# Single edits to a minibinder against a DUF3828 domain-containing protein

The target is a DUF3828 domain-containing protein from Enterobacteriaceae.

Target sequence: MKTSIIMSLLFSASAFAQPDMTASHEPQQAARHFNEWYIQQVTAGKFPITDSNEIDKYVTADSLNELRHAQDPRYADEEFYDADFFLKAQDTGEDWLQNVTVVSAEYDPVCTNVYIAFGKKEEHIIIDCMVRENGIWKVKSVARQLAIRPYESRK

Starting binder sequence: SVIVEEKLDGDRLRVDIYLDETHMALLQIRQKGDNILVTRKLFEKDENGEWEEVDEDGKYSGIWSVPVDEFDEDKLEEAIEDVIDLLEEVFGDN

Predicted structure:
């Protein structure tokens, strides 16, 4: 009786006190890991969108389908990208490989946004729109921050 | 204290206008043919930290267009000012 009750209480407390499953899927960690991996691939001269299935771990299926569709010569006139979709740049910077920094994360009405700076000066800031796909945080889209400022009336 | 963030998201200019930590407007701007299409929505953060659209039967949301040759930086700033005025009207403490 007493031993059974004590074991039940300990099990219940442990089960509720320490569920770290969300920490292992934290969107900031997922976005940072993707960008580190992606920069390594591009720096090595690889094109992961078409050359690997590993990118499926990081990017939503719908977004990958669109990106792969855009690479097919049969559909080249329908979609066109002037810069790398994920990096929002034509080339990597010299110090980006060693300097991928999560600046902030913010939930907005569309998704969970993770702001990531490339380079030690943190002047190139992209915004990964992170969503959950089958319980896994993945990149849905990428935006480039153009400006953030206090509002100043011109009146 | 009002913060304006401008982002390029594909072919859309997205302008996020934060009145404060719990009230904001989302302005989306893209070219469609010879016109600039503008979409506005207002949001309030609920007690769980999740954004909820605030729209009194379509009173606060909006979709409109402006000819591309009439849309410039001044028109964008006017739109931002009008949205800020609306945010203060809807969510401001009076």
């Amino acid at each position: 009786m007493k031993t059974s009750i004590i074991m039940s209480l300990l099990f219940s407390a442990s089960a509720f006190a320490q569920p770290d499953m969300t920490a292992s899927h934290e969107p900031q960690q997922a976005a940072r890991h993707f960008n580190e991996w992606y920069i390594q691939q591009v720096t090595a001269g690889k094109f992961p969108i078409t050359d690997s299935n590993e990118i499926d771990k990081y990017v939503t299926a719908d977004s990958l389908n669109e990106l792969r569709h855009a690479q097919d010569p049969r559909y080249a006139d329908e979609e066109f990208y002037d810069a790398d979709f994920f990096l929002k740049a034509q080339d990597t910077g010299e110090d980006w490989l060693q300097n991928v920094t999560v600046v902030s994360a913010e939930y907005d009405p569309v998704c969970t946004n993770v702001y990531i700076a490339f380079g030690k000066k943190e002047e190139h800031i992209i915004i990964d729109c992170m969503v959950r796909e089958n319980g896994i945080w993945k990149v849905k889209s990428v935006a480039r921050q153009l400006a953030i400022r206090p509002y100043e009336s011109r009146k | 204290s009002v913060i304006v963030e401008e982002k390029l998201d594909g072919d859309r200019l997205r302008v996020d206008i934060y009145l404060d930590e719990t009230h904001m407007a989302l302005l989306q701007i893209r070219q469609k043919g010879d016109n600039i299409l503008v979409t506005r929505k207002l949001f309030e953060k609920d007690e769980n930290g999740e954004w909820e659209e605030v729209d009194e039967d379509g009173k606060y949301s909006g979709i409109w267009s402006v000819p591309v040759d009439e849309f410039d930086e001044d028109k964008l700033e006017e739109a931002i000012e009008d949205v800020i005025d609306l945010l203060e009207e809807v969510f401001g403490d009076n």

All structures and outcomes here are computed predictions, and none has been checked by experiment.

(1) D85Q, in the binder's helix, leaves predicted binding essentially unchanged. Asp85 only grazes the target's Lys155, and Gln85 makes no lasting contact with the target. The negative charge at this peripheral position appears to contribute little. The starting design remains the best design so far.

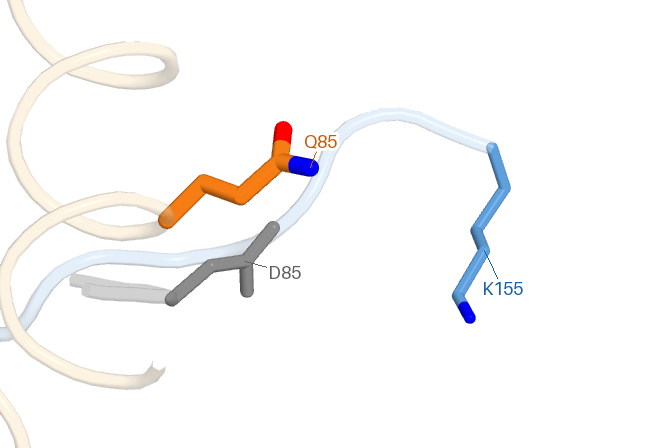
D85Q near the target's Lys155, with the old side chain in gray, the new one in orange and target residues in blue. Dashes in these pictures mark polar contacts in a single prediction; the discussion ignores those that don't recur across predictions.

(2) E6W, in the binder's first strand, ranks about the same as the starting design. Glu6 forms backbone hydrogen bonds with the target's Leu146 and Ala147 and a salt bridge with Arg149. The variant docks differently, with Trp6 against the target's Met7, Leu9 and Leu10. The similar ranking therefore describes another binding mode and does not show that tryptophan suits the original site. The edit is not kept.

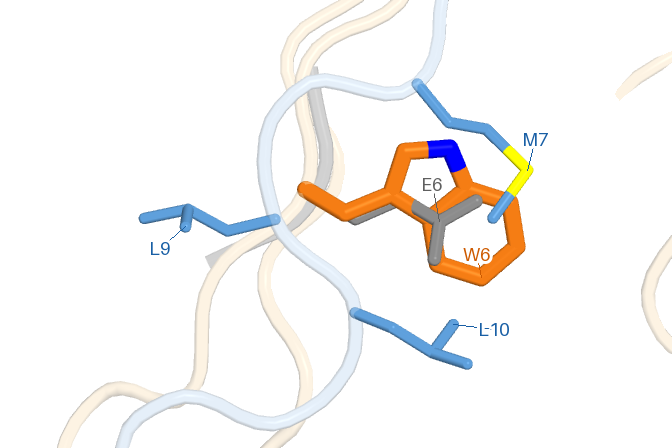
E6W with the target's Met7, Leu9 and Leu10, the old binder overlaid on the new pose.

(3) E81N, in the helix, is predicted to weaken binding. Both Glu81 and Asn81 hydrogen bond to the target's Tyr151 and rest against it. The side chain becomes shorter and neutral, but the contacts themselves do not explain the decline. Glu81 stays.

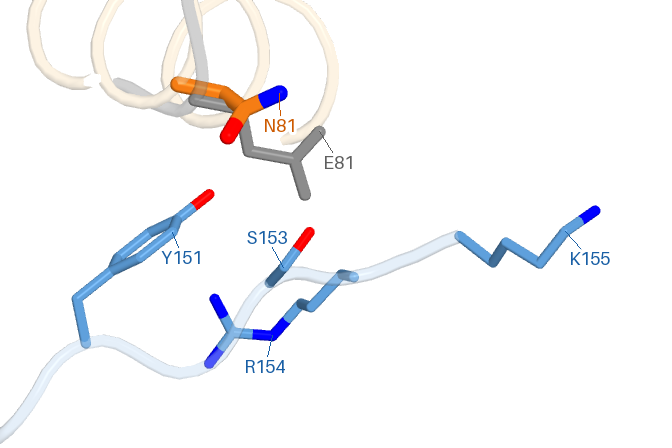
E81N with the target's Tyr151, Ser153, Arg154 and Lys155.

(4) I3F, in the first strand, is expected to reduce affinity. Ile3 lies against the target's Ile148 and Pro150, whereas Phe3 touches Ile148 and Arg149. The flat ring may fit this nonpolar patch less well than the branched aliphatic chain does. A new hydrogen bond from the binder's Asp9 to the target's Ser141 does not make up the difference, and the edit is dropped.

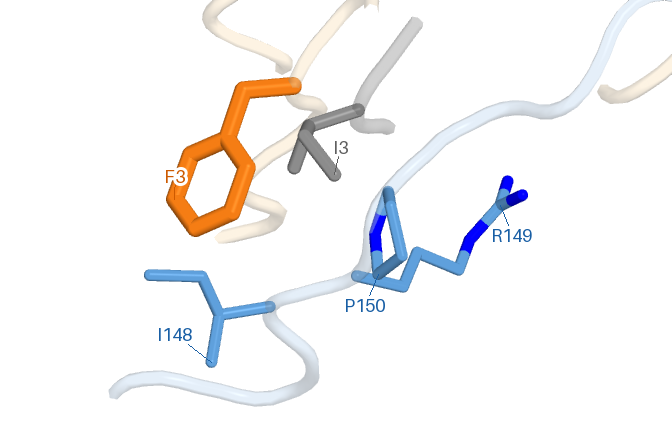
I3F beside the target's Ile148, Arg149 and Pro150.

(5) E81P is predicted to strengthen binding. Pro81 gives up the glutamate's hydrogen bond to the target's Tyr151 and only brushes that residue. Elsewhere, the binder's Asp9 gains a hydrogen bond to Ser141 and its Leu26 meets Pro109, while its Glu5 no longer rests against Tyr115. Proline can disturb a helix, so the benefit may come from a small adjustment in fit, although the local contacts do not account for it. This variant becomes the best design so far.

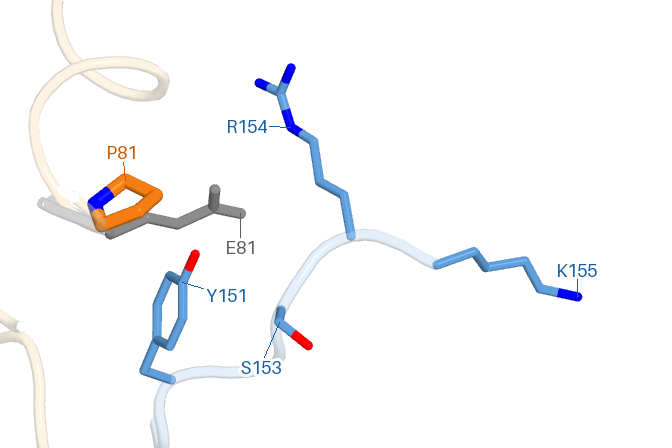
E81P with the target's Tyr151, Ser153, Arg154 and Lys155.

(6) With I3T, the design ranks worse than the E81P variant. Ile3 here spans the target's Ile148, Arg149 and Pro150, but Thr3 reaches only Ile148. Threonine keeps the branched shape while being smaller and more polar. Together with the phenylalanine result, this suggests that the patch prefers an aliphatic group of about isoleucine's size. Ile3 is retained.

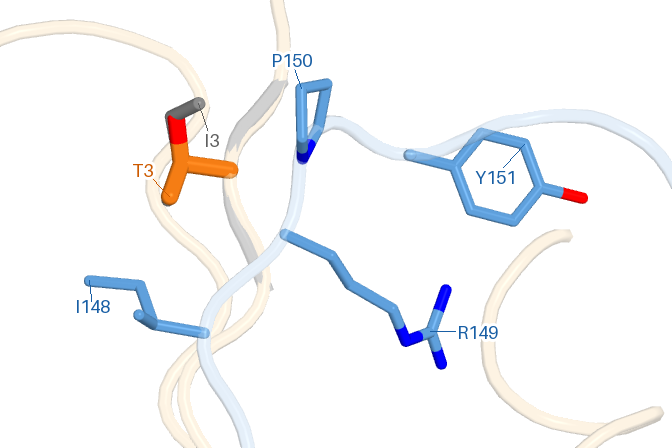
I3T with the target's Ile148, Arg149, Pro150 and Tyr151, the old binder overlaid on the new pose.

(7) D9L, in the first strand, is predicted to diminish binding. Asp9 hydrogen bonds to the target's Ser141 and sits against Ala143. Leucine cannot make that side-chain bond, and the binder adopts another pose, with Leu9 against the target's Asp20. The polar contact may help hold this end of the strand in place. The edit is discarded.

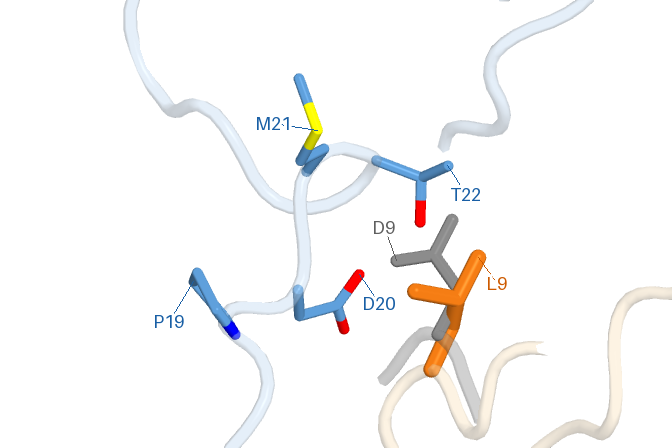
D9L near the target's Pro19, Asp20, Met21 and Thr22, the old binder overlaid on the new pose.

(8) E6R ranks far worse than the best design so far. The salt bridge from Glu6 to the target's Arg149 is lost, as are its backbone bonds to Leu146 and Ala147. The binder docks differently, and Arg6 finds no stable partner. Repulsion from Arg149 is a plausible cause. Since tryptophan also changes the pose, Glu6 seems to help anchor the original one, and it is kept.

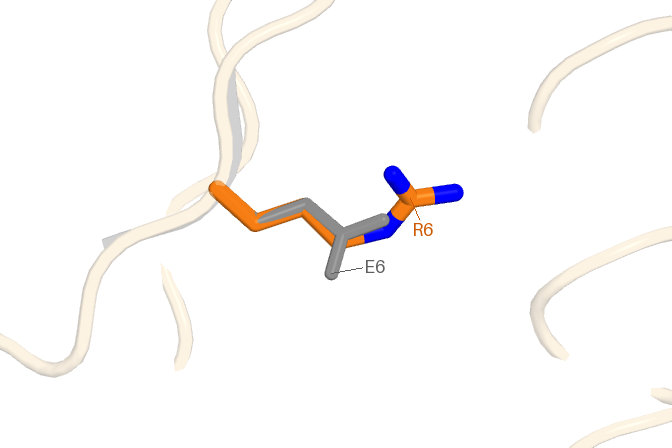
E6R, with the old binder overlaid on the new pose and no target residue near enough to draw.

(9) I84L, in the helix, is expected to reduce affinity sharply. Leu84 touches the target's Tyr151 just as Ile84 does, but the pose shifts. The binder's Met24 loses contact with Pro109, and its Glu5 moves away from the like-charged Glu106. The two side chains differ only in branching, so exact shape here probably influences how the whole binder sits. The edit is not carried forward.

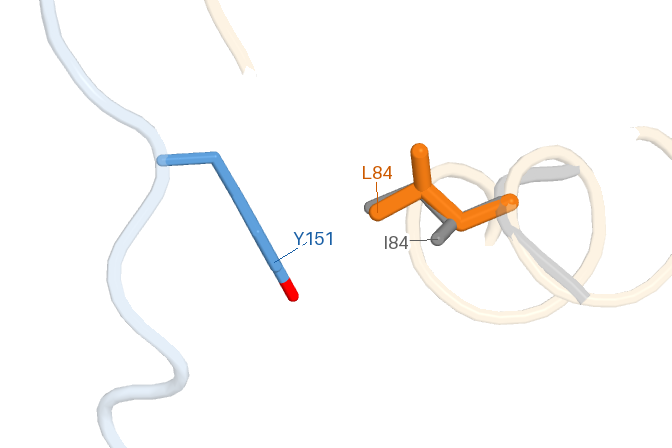
I84L against the target's Tyr151, the old binder overlaid on the new pose.

(10) D16T, in the second strand, is predicted to boost binding greatly. Asp16 places a negative charge close to the target's Asp108, whereas neutral Thr16 makes only slight contact with it. The binder's Arg14, already paired with Asp108, gains contact with Val110 and a hydrogen bond to Asn113, although Leu26 leaves Pro109. Relief of charge repulsion is the likely explanation, perhaps helped by threonine's preference for strands. The best design so far now carries D16T/E81P.

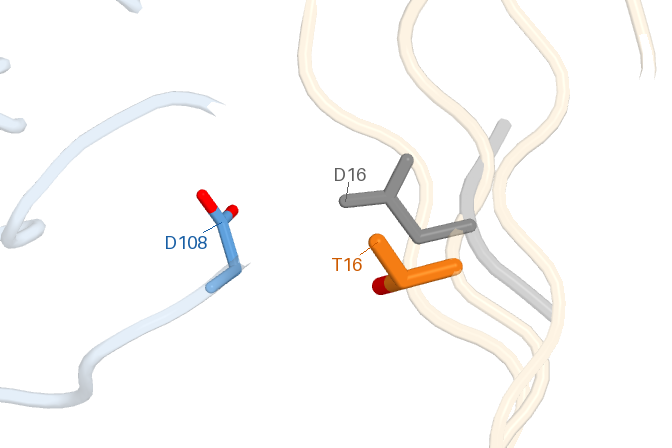
D16T next to the target's Asp108.

(11) E5K, in the first strand, is predicted to weaken binding severely. Glu5 hydrogen bonds to the target's Tyr115 and Gln145 and lies against Ile148, while also sitting near the like-charged Glu106. Lysine could in principle pair with Glu106, yet the variant cannot be placed reliably on the target. The glutamate's ability to accept hydrogen bonds probably outweighs the cost of its charge. Glu5 stays.

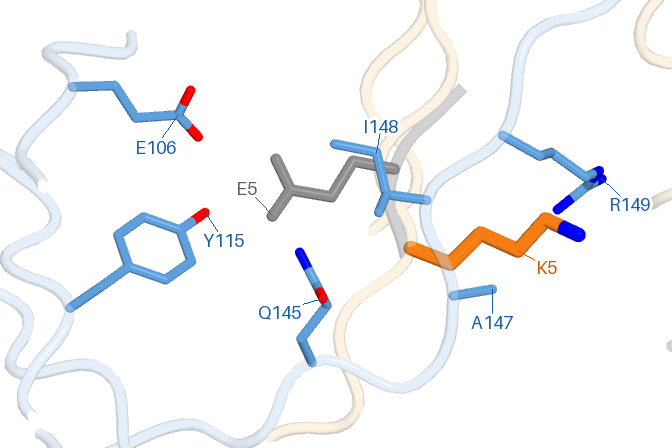
E5K overlaid on the earlier design's pose, with the target's Glu106, Tyr115, Gln145, Ala147, Ile148 and Arg149.

(12) I80L, in the helix, ranks far worse. Ile80 rests against the target's Tyr151, and with Leu80 the binder's placement becomes uncertain, so no new contacts can be assigned. As at position 84, a change in branching may upset the fit around the tyrosine or the packing within the binder. The edit is dropped.

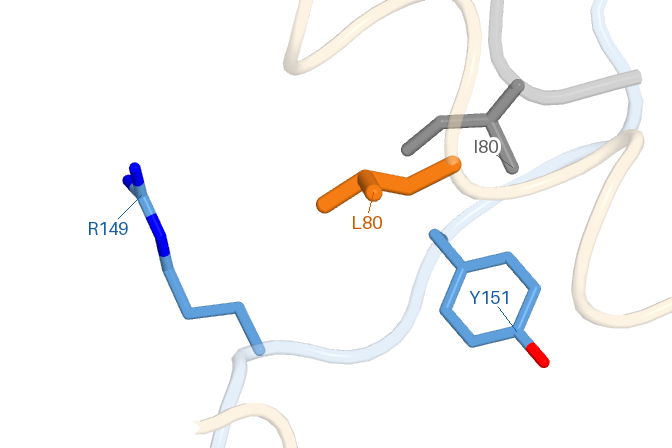
I80L near the target's Arg149 and Tyr151.

(13) A large loss of affinity is expected for D9V. Valine removes the carboxylate through which Asp9 bonds to the target's Ser141, next to Ala143, and no dependable pose emerges. Valine generally suits strands, but like leucine it offers the serine no side-chain partner. Both results point to a need for a polar group, and Asp9 is retained.

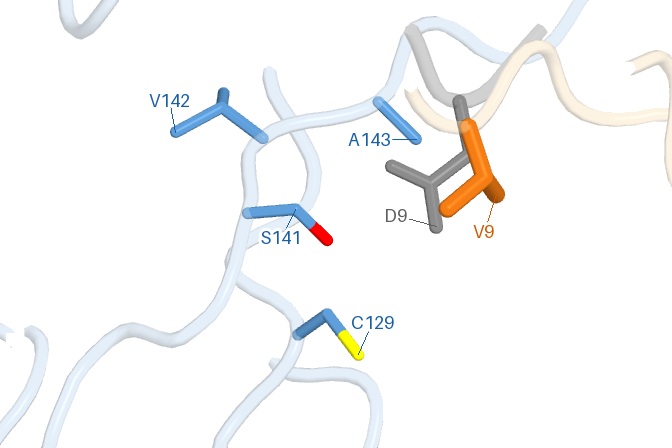
D9V overlaid on the earlier design's pose, with the target's Cys129, Ser141, Val142 and Ala143.

(14) P81D is expected to enhance affinity. In the best design so far, Pro81 lies against the target's Tyr151. Asp81 keeps that contact and adds a hydrogen bond, which may help, as may removing proline from the helix. The bond cannot be the whole explanation, because Glu81 and Asn81 also form it and both rank below proline in the earlier background. The edit is kept, giving D16T/E81D relative to the start.

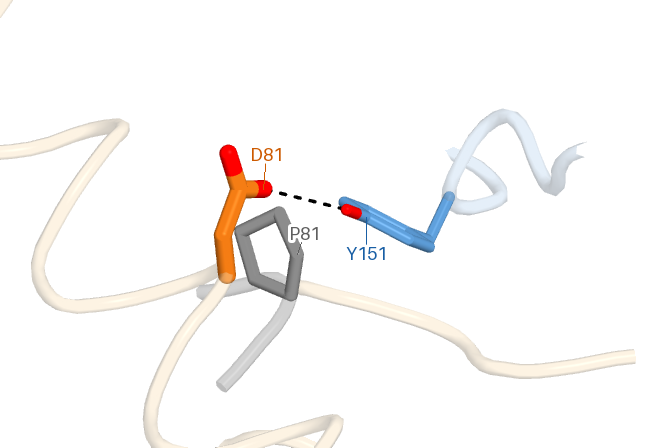
P81D against the target's Tyr151.

(15) G10L, in the loop after the first strand, is predicted to diminish binding substantially. Gly10 lightly touches the target's Val142, whereas Leu10 contacts the target's Tyr81 and Phe85. The binder's Asp81 also gains a salt bridge with Arg154. These added contacts do not explain the decline, but the loop may need glycine's small size or backbone freedom. The edit is discarded.

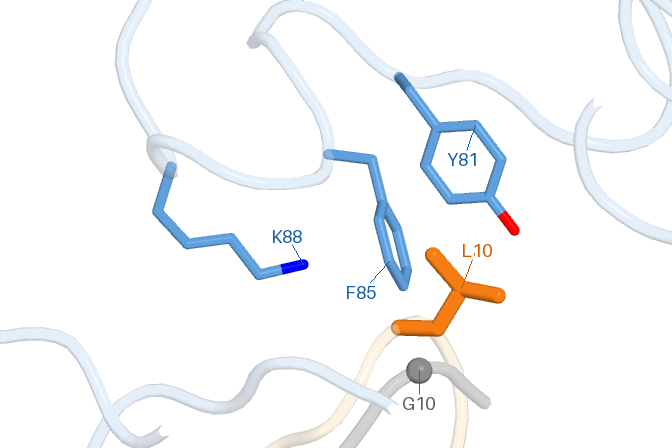
G10L with the target's Tyr81, Phe85 and Lys88.

(16) The E5F variant ranks far worse than the best design so far. Phenylalanine removes the like charge near the target's Glu106 and could in principle lie against Tyr115 or Ile148, but it cannot hydrogen bond to Tyr115 and Gln145 as Glu5 does. As with lysine, the docking is unreliable, which supports a need for a hydrogen-bond acceptor here. Glu5 is again kept.

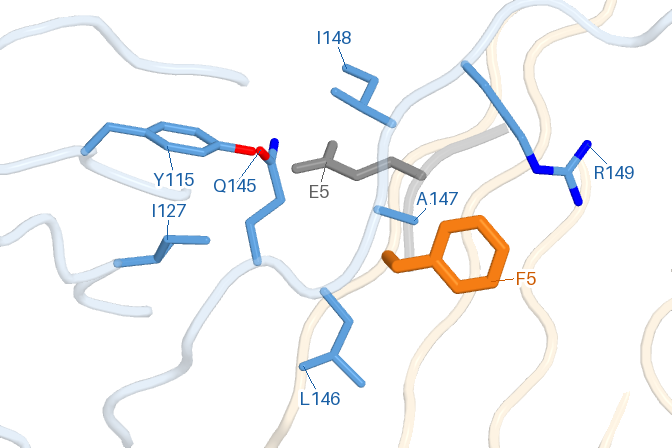
E5F overlaid on the earlier design's pose, with the target's Tyr115, Ile127 and Gln145 through Arg149.

(17) Q28R, in the third strand, is predicted to weaken binding markedly. Gln28 and Arg28 both only skim the target's Val110, and the larger changes lie nearby. The binder's Arg14 loses its salt bridge with Asp108 and its contacts with Val110 and Asn113, while its Lys7 pairs with Asp108 instead. The added bulk and positive charge may push Arg14 out of position. The edit is not kept.

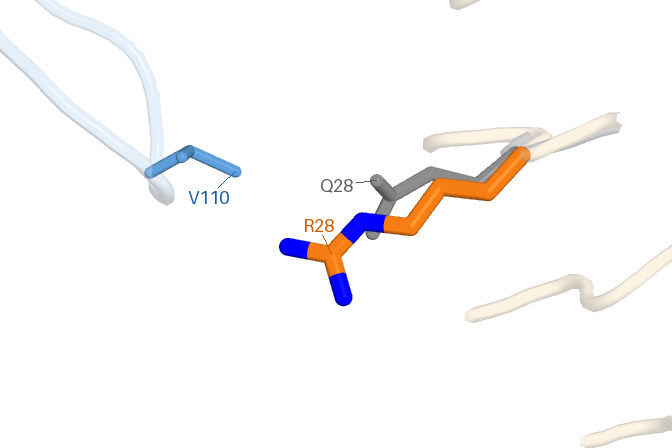
Q28R near the target's Val110.

The best design overall comes from variant 14 and differs from the start by D16T/E81D. It ranks far better than the starting design, and its interface is predicted with confidence.

Final binder sequence: SVIVEEKLDGDRLRVTIYLDETHMALLQIRQKGDNILVTRKLFEKDENGEWEEVDEDGKYSGIWSVPVDEFDEDKLEEAIDDVIDLLEEVFGDN

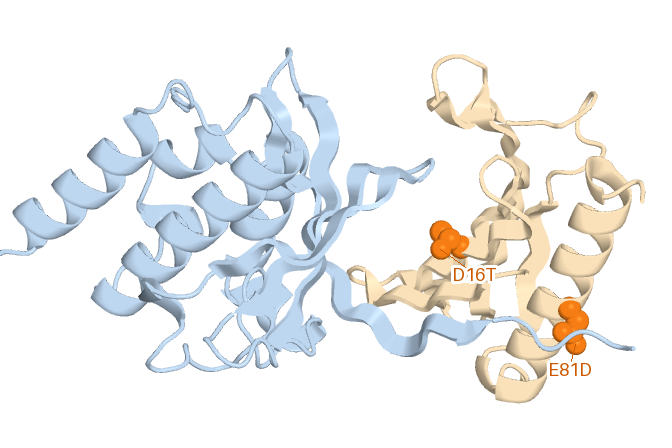
The final complex, with the target in pale blue, the binder in pale orange and the side chains changed by D16T/E81D as orange spheres.

Against this target, the predictions favor a binder whose first strand pairs with the target's Arg144 to Tyr151 segment through the backbone of binder residues 2, 4, 6 and 8. Along that strand, they favor aliphatic Ile3 against Ile148 and Pro150, Glu5 as an acceptor for Tyr115 and Gln145, acidic Glu6 opposite Arg149, and polar Asp9 at Ser141, followed by Gly10. An aromatic or small polar residue at 3, a positive charge at 5 or 6, an aromatic at 5, and hydrophobic replacements at 9 or 10 are best avoided.

Around the target's Asp108, the predictions favor neutral threonine over aspartate at binder position 16, which gives the largest modelled gain. They also favor leaving Arg14 free to engage Asp108, Val110 and Asn113, without another arginine at 28. The binder's Tyr18, Met24, Leu26, Phe43, Glu50 and Trp51 also contact the target's Glu106 to Val110 stretch, although no edit tests them. Near the target's Tyr151, the preferred helix has a short acidic side chain at 81 and isoleucine at 80 and 84, where even leucine carries a large predicted cost.